Nanobody substitutions against a DUF7344 protein

The target is a DUF7344 domain-containing protein from the archaeal order Halobacteriales, and the sequence used may be just one domain of it. The site is a largely helical surface where hydrophobic side chains lie among acidic and polar ones.

Target sequence: MVDRLFEAMSNTQRRRVLVALLERDSREDVPIPEAVHTGEKTLTGLRREMHHSHLPKLEAMGYVRWDQDSQTVTRGPQFEEIAPLLQLLLTNEDALPDEFP

Starting nanobody (VHH): QVQLVESGGGLVQPGGSLRLSCAASGSPVSSPNMGWYRQAPGEQRESVASMISPRYINYADSVKGRFTISRDNAKNTVALQMNSLKPEDTAVYYCHARLYSRGGSDDYWGQGTQVTVSS

This is the structural model for those sequences.
Amino acid sequence: MVDRLFEAMSNTQRRRVLVALLERDSREDVPIPEAVHTGEKTLTGLRREMHHSHLPKLEAMGYVRWDQDSQTVTRGPQFEEIAPLLQLLLTNEDALPDEFP
Amino acid sequence: QVQLVESGGGLVQPGGSLRLSCAASGSPVSSPNMGWYRQAPGEQRESVASMISPRYINYADSVKGRFTISRDNAKNTVALQMNSLKPEDTAVYYCHARLYSRGGSDDYWGQGTQVTVSS
């Protein structure tokens, strides 16, 4: 369990997806990649990364439910497992590198 | 246990302003994710604004630019400044807090305060 938490957290794009889910209502669909696009990558490139790597991994861990038809995610059945860690990090950001999440 | 007490609702004309306040008591292990929801008659309760910390704030699209959530840690309160109010904003407004712990999460709700926007 702990190793799974840190594996999910080990990539910037996955952290941004998880934070986007945490800060929104639990019932809200989050459009990916649009909701986490910072402009450093093209939307097309980011969508490819999300589709082939990050969303499958987060879904397999149970942290997201991914609707490929609508290109959205919602909180997965195991999201409450990682939510306390995310909350702790976001409320203590002064101790983290500036690029966090 | 966290207890939430809301105040500041009322009747206001379109274009007017109101400030809702929510006093939180209890001592959570971590800072809660706090926010405001609203429910109009015959509708589902919807999120209006939420704050994890001053840097992580989310607003419903319908209220962006008009509503501002803030927290005063010294007074242990969360507030919703509502400007440029419209009849569509008429609803019961609920303070909400979600606390995370090793056992999962707990949600806490205030009793609600009525906001009515009409001429």
């Amino acid at each position: 369990m702990v190793d799974r938490l840190f594996e999910a957290m080990s990539n910037t794009q996955r952290r941004r997806v998880l934070v986007a889910l945490l800060e929104r209502d639990s019932r809200e669909d989050v459009p990916i990649p649009e909701a986490v696009h910072t402009g450093e990558k093209t939307l097309t490139g980011l969508r490819r990364e999300m589709h082939h790597s990050h969303l499958p991994k987060l879904e397999a861990m149970g942290y997201v439910r991914w609707d490929q038809d609508s290109q959205t995610v919602t909180r997965g059945p195991q999201f409450e497992e990682i939510a306390p860690l995310l909350q702790l990090l976001l409320t203590n950001e002064d101790a983290l590198p500036d690029e966090f999440p | 246990q966290v207890q939430l007490v809301e105040s500041g609702g009322g009747l206001v004309q379109p274009g007017g302003s109101l400030r809702l306040s929510c006093a939180a008591s209890g001592s959570p292990v971590s800072s809660p994710n706090m926010g405001w929801y609203r429910q109009a008659p015959g509708e589902q309760r919807e999120s209006v604004a939420s704050m994890i910390s001053p840097r992580y704030i989310n607003y419903a699209d319908s209220v962006k630019g008009r509503f501002t959530i803030s927290r005063d840690n010294a007074k242990n309160t969360v507030a919703l400044q509502m400007n440029s109010l419209k009849p569509e904003d008429t609803a019961v407004y609920y303070c909400h807090a979600r606390l995370y712990s090793r056992g999962g999460s707990d949600d806490y709700w205030g009793q609600g305060t009525q906001v009515t926007v009409s001429s």

Residues are numbered sequentially along each chain, not by an antibody scheme. All structures and binding effects described here are computed, and none has been measured.

At the start, the nanobody's CDR2 loop lies against target Val19, Leu22, Glu23, Leu90 and Glu93. CDR3 meets target Leu22 and the helix from Glu80 to Gln87, CDR1 reaches Gln87 and Thr91, and the framework touches Asp25 and Arg27. Each variant is made from the best design so far, the incumbent, and compared with it. Substitutions are always in the binder.

1. What happens with I52F+Y100S? The variant is less likely to bind, by the model, and has no reliable pose. In the incumbent, CDR2 Ile52 packs on target Leu22, Glu23 and Leu90, while CDR3 Tyr100 covers target Leu22, Ala83, Pro84 and Gln87. Phenylalanine may crowd the first patch and serine leave the second bare, but their effects cannot be separated.

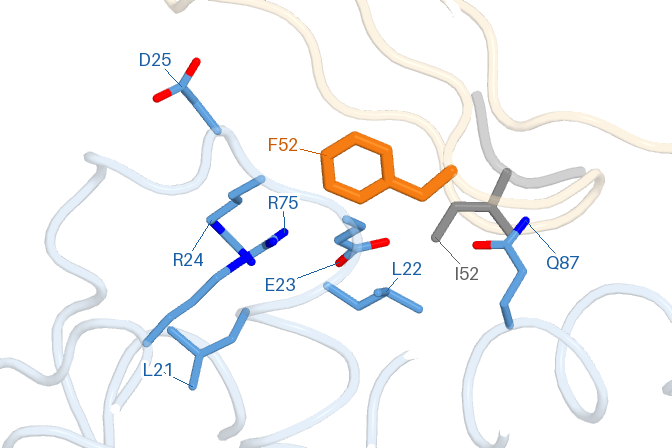
I52F on the incumbent's pose near target Leu22, Glu23 and Gln87, with the old side chain gray, the new one orange and target residues blue. Throughout, dashed lines are the polar contacts of just the one model drawn; the description keeps to bonds found in a majority of the models.

2. How does S105E fare in CDR3? Predicted binding is weaker. Binder Ser105 hydrogen-bonds to target Glu80, whereas the glutamate variant cannot be placed with confidence. A long acidic side chain may be hard to accommodate beside that carboxylate.

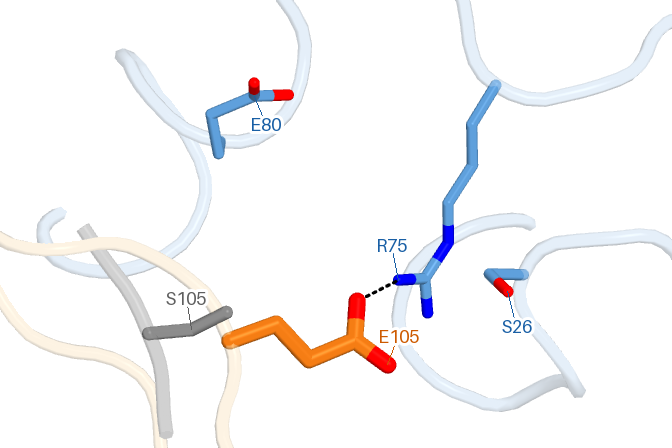
S105E with target Ser26, Arg75 and Glu80.

3. What does Y100A do? It is predicted to impair binding, and the pose becomes uncertain. Alanine's methyl group probably cannot replace the ring that spans target Leu22, Ala83, Pro84 and Gln87. This time the cost belongs to binder position 100 alone.

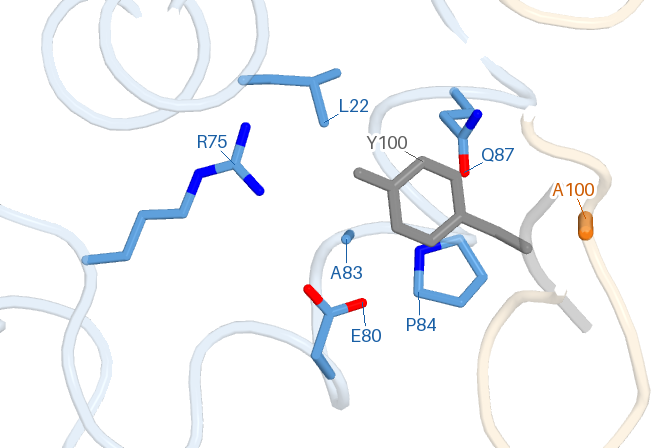
Y100A with target Leu22, Ala83, Pro84 and Gln87.

4. And I52T+Y56F, both in CDR2? Predicted binding weakens, with no dependable pose. Threonine puts a smaller, polar group where binder Ile52 meets the target's leucines. Binder Tyr56 packs on target Val19, Leu90 and Glu93, and phenylalanine lacks the hydroxyl for its hydrogen bond to Glu93. Either change could be responsible.

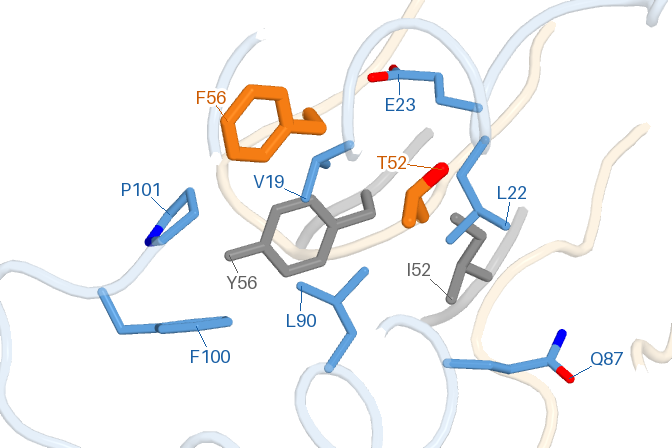
I52T+Y56F with target Val19, Leu22, Glu23 and Leu90.

5. What is the effect of S31T in CDR1? Predicted binding is about the same, so the incumbent stays. Binder Ser31 packs on target Thr91 and makes a backbone hydrogen bond to Gln87, while threonine holds no steady contact. Its neighbors may compensate: binder Pro32 now packs on both target residues, and binder Asn33 hydrogen-bonds to Gln87.

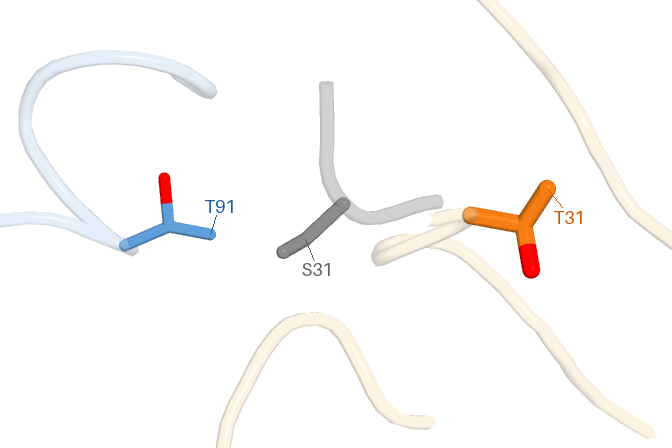
S31T with target Thr91.

6. What follows from R98E in CDR3? By the model, this variant is less likely to bind, and its position on the target is unresolved. Binder Arg98 sits close to the like charge of target Arg75 but forms a salt bridge with Glu80. Reversing the charge might suit Arg75, yet facing Glu80 with another acid plausibly costs more.

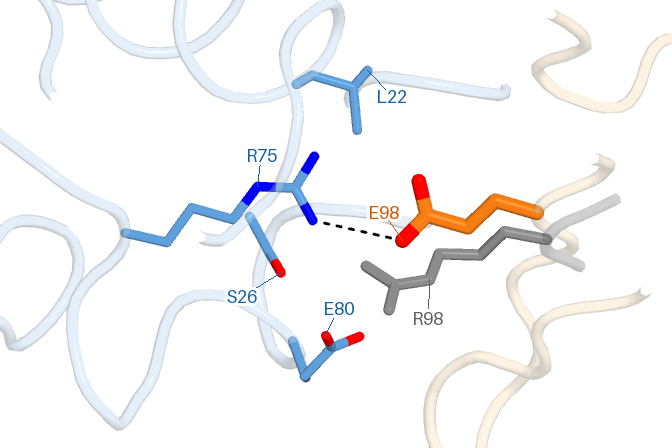
R98E with target Arg75 and Glu80.

7. What about I57R in CDR2? The substitution is predicted to impair binding and yields no trustworthy pose. Binder Ile57 only grazes target Glu23, so the contacts do not explain the loss.

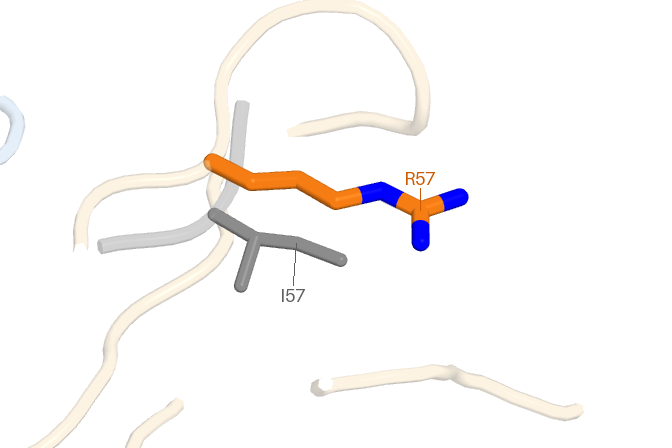
I57R, with no target residue close enough to be drawn.

8. How does Y100K+S105Y compare? Predicted binding is weaker, and the model cannot settle on a pose. Lysine replaces the binder's broad ring on target Ala83 and Pro84 with a flexible, charged chain, while tyrosine adds bulk where Ser105 bonds to target Glu80. Losing the ring may be enough, as Y100A suggests, but neither substitution is isolated.

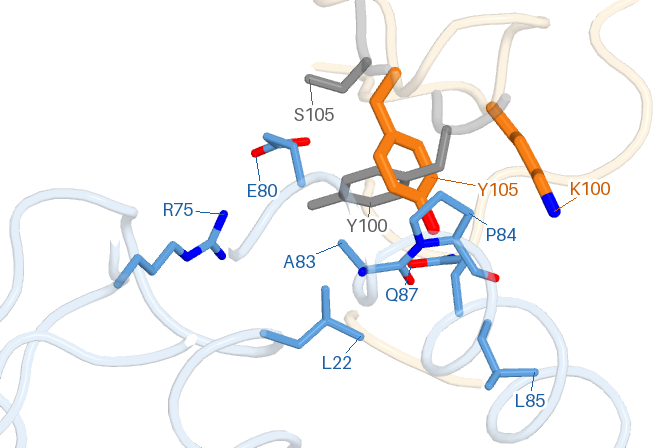
Y100K+S105Y on the incumbent's pose, with target Arg75, Glu80, Ala83, Pro84 and Gln87.

9. What does N33T bring to CDR1? Predicted binding is far stronger, and the variant becomes the incumbent. Binder Asn33 only brushes target Leu22 and Gln87, whereas Thr33 hydrogen-bonds to Gln87. Binder Ser53 also gains a hydrogen bond to the backbone of target Leu90. The gain comes even though binder Ser47 leaves target Asp25 and binder Arg98 loses its salt bridge, which suggests that the compact hydroxyl side chain lets the whole interface seat better.

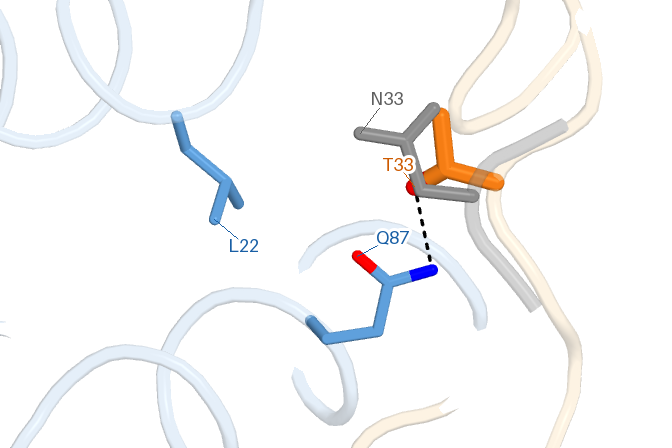
N33T with target Leu22 and Gln87.

10. With Thr33 in place, what does S31I do? The variant is far less likely to bind, by the model, and lacks a credible pose. Isoleucine replaces the small binder serine that meets target Gln87 and Thr91. Since threonine is tolerated in the starting design, the extra hydrophobic bulk or the missing hydroxyl may be the problem.

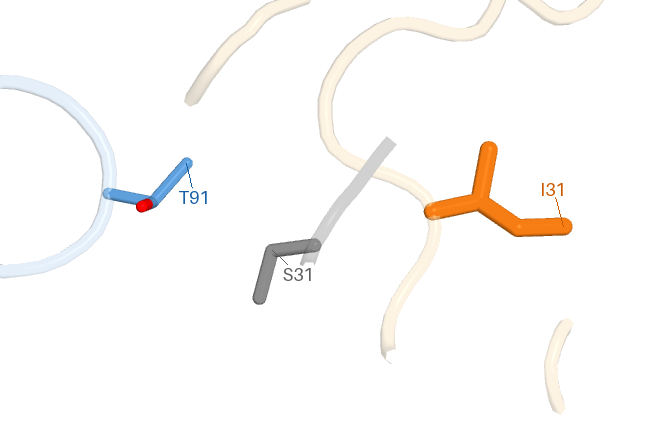
S31I with target Thr91.

11. How does N58H fare in CDR2? It is predicted to improve binding and is carried forward. Binder Asn58 packs on target Glu23, and histidine keeps that contact while extending to Arg24. Its flat, polar ring probably covers more of this charged edge of the site.

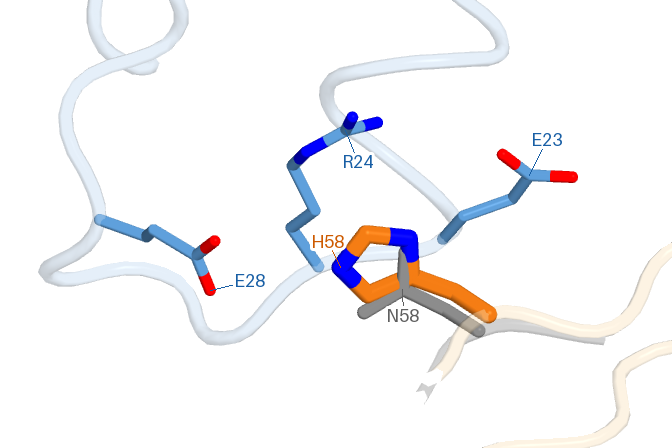
N58H with target Glu23, Arg24 and Glu28.

12. What comes of P32L+R102Y? Predicted binding is stronger, and both substitutions join the incumbent. In CDR1, Leu32 skims target Gln87 and Thr91, little more than proline does. In CDR3, Arg102 has no steady contact, but Tyr102 packs on target Glu81 and Pro84 and hydrogen-bonds to the Glu81 backbone. Binder Ser53 and Arg55 add contacts with target Glu93, the Arg98 salt bridge returns, and binder Ser31 lets go of the target. The tyrosine looks the likelier contributor, though no variant tests it alone.

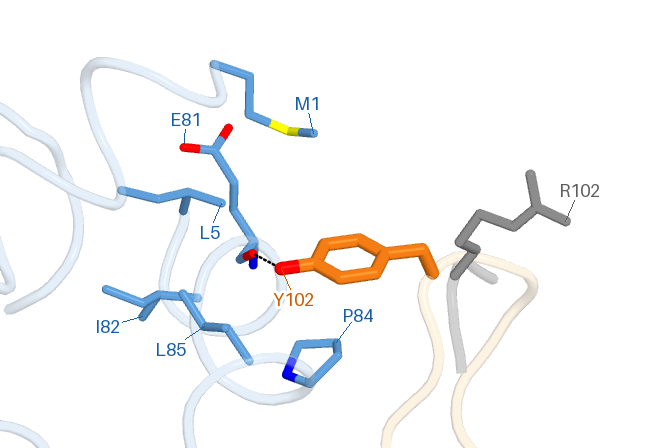
R102Y with target Leu5, Glu81, Pro84 and Leu85.

13. What is the result of S30Y in CDR1? Predicted binding hardly moves, and the serine stays. Either side chain makes only glancing contact with target Thr91, so the ring apparently finds little to pack against.

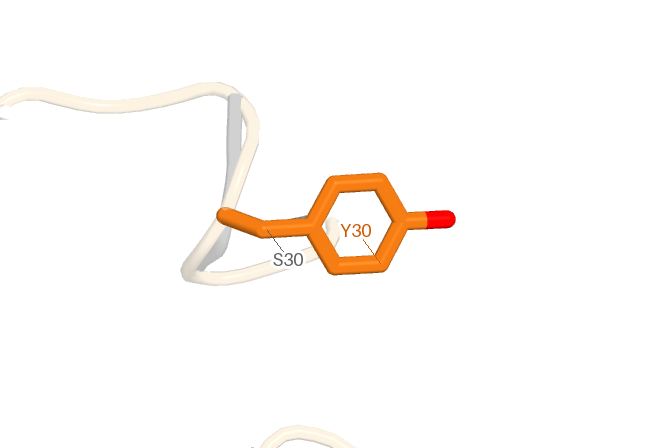
S30Y, with no target residue close enough to be drawn.

14. What happens with I52L? The model makes this variant less likely to bind. Leucine still packs on target Leu22, Glu23 and Leu90, but binder Arg55 loses its backbone hydrogen bond to target Glu93. The two isomers branch at different carbons, so isoleucine's shape may hold CDR2 in a better position.

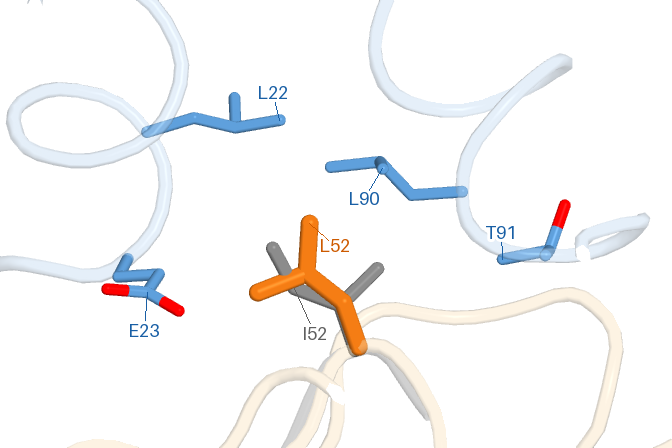
I52L with target Leu22, Glu23 and Leu90.

15. And S105D? Predicted binding is essentially unchanged, and the variant is not adopted. The serine's hydrogen bond to target Glu80 gives way to a close pair of like charges, and binder Tyr100 no longer packs on Glu80. The contacts do not explain this tolerance. Charge alone seems not to account for the S105E result, where length or the earlier background may matter.

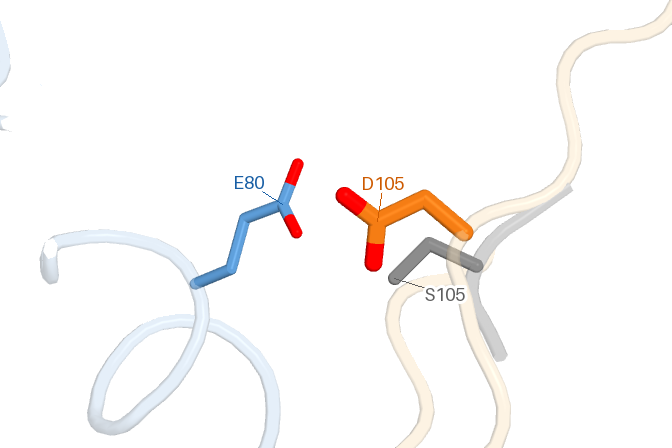
S105D with target Glu80.

16. What does S101D do in CDR3? The variant is about as likely to bind as the incumbent, by the model, and is set aside. Serine and aspartate both lie at the fringe of target Pro84, where the added charge probably remains in solvent.

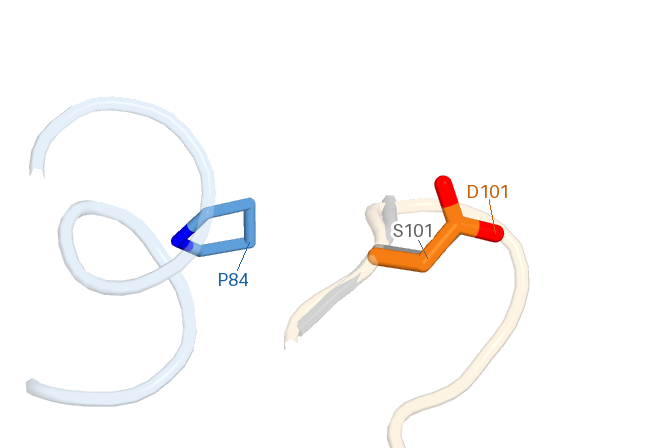
S101D with target Pro84.

17. How does Y100V compare? It is predicted to impair binding. In the incumbent, binder Tyr100 packs on target Leu22, Glu80, Ala83, Pro84 and Gln87, and hydrogen-bonds to Arg75 and, through its backbone, to Gln87. Valine keeps only the packing on Ala83, Pro84 and Gln87. Binder Arg98 and Tyr102 also lose hydrogen bonds, to target Gln87 and Glu81 respectively. Hydrophobicity appears insufficient without tyrosine's reach and hydroxyl.

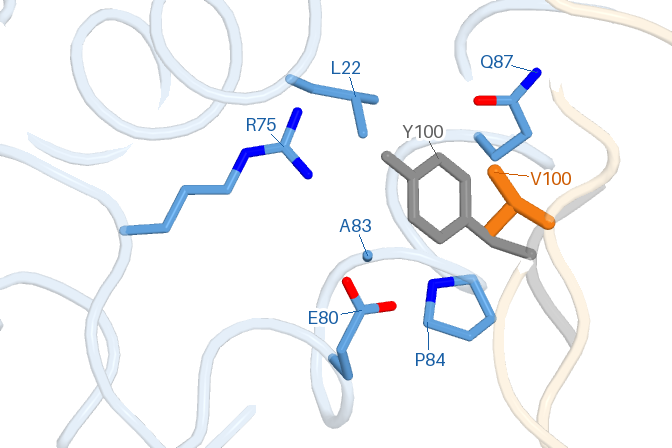
Y100V with target Leu22, Arg75, Glu80, Ala83, Pro84 and Gln87.

18. What about S30G+I52V? Predicted binding is weaker. Gly30, like serine, scarcely reaches target Thr91. Val52, a carbon short of isoleucine, keeps target Leu22 and Leu90 but loses Glu23. That lost packing is a plausible cause, although glycine could also loosen CDR1.

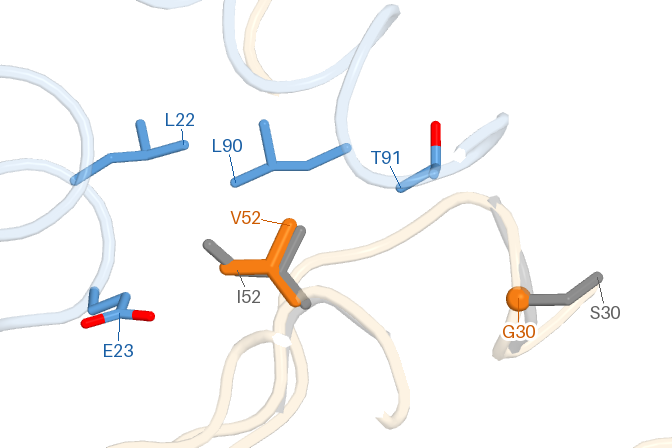
S30G+I52V with target Leu22, Glu23, Leu90 and Thr91.

19. What is the effect of S50L in CDR2? Predicted binding stays about level, so the incumbent stands. Binder Ser50 hydrogen-bonds to the backbone of target Glu23. Leucine packs on target Arg24 instead, and binder His58 gains a hydrogen bond to target Glu28, an exchange that seems to balance out.

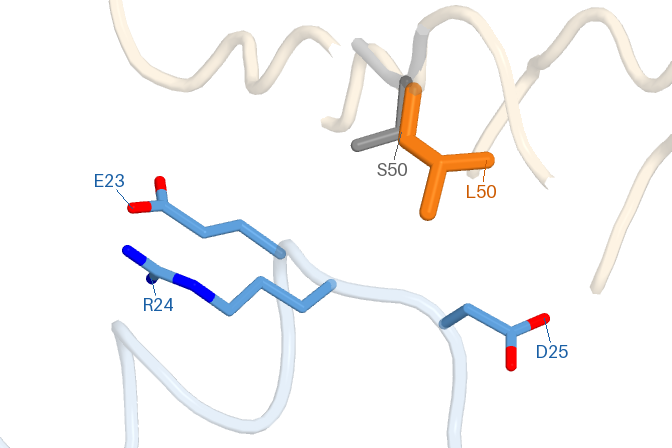
S50L with target Glu23, Arg24 and Asp25.

The best design overall is variant 12, carrying P32L+N33T+N58H+R102Y. Its predicted binding is far stronger than that of the starting nanobody, and its interface is modelled with confidence.

Final sequence: QVQLVESGGGLVQPGGSLRLSCAASGSPVSSLTMGWYRQAPGEQRESVASMISPRYIHYADSVKGRFTISRDNAKNTVALQMNSLKPEDTAVYYCHARLYSYGGSDDYWGQGTQVTVSS

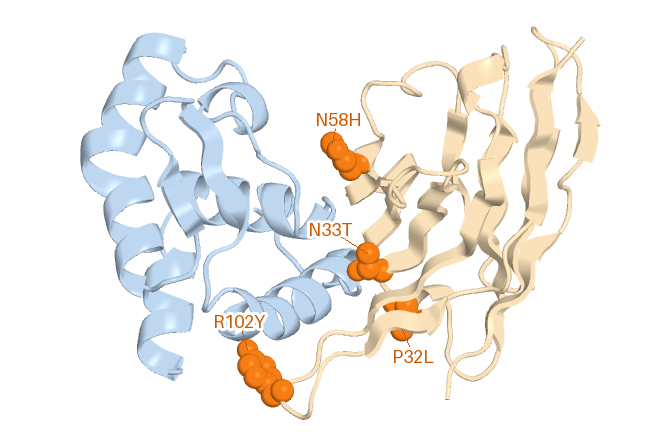
The final complex, with the target pale blue, the binder pale orange and the side chains that differ from the start as orange spheres.

Against this target, the predictions favor close packing around Leu22, supported by polar contacts along the neighboring helix. In the binder, that means isoleucine at 52 against target Leu22 and Leu90, tyrosine at 100 across target Ala83 and Pro84, and threonine at 33 to bond with target Gln87. They also favor histidine at 58 beside target Glu23 and Arg24, arginine at 98 facing target Glu80, and tyrosine at 102 on target Glu81 and Pro84, the last tested only with Leu32. Binder Ser53, Arg55 and Tyr56 gather around target Glu93, and framework Tyr37 and Arg45 hold target Asp25 and Arg27, though none of these is tested alone.

The predictions disfavor shrinking binder Tyr100, reshaping Ile52, and placing isoleucine at 31, arginine at 57, or glutamate at 98 or 105. Tyrosine at 30, leucine at 50 and aspartate at 101 or 105 are tolerated but bring no predicted gain in binding.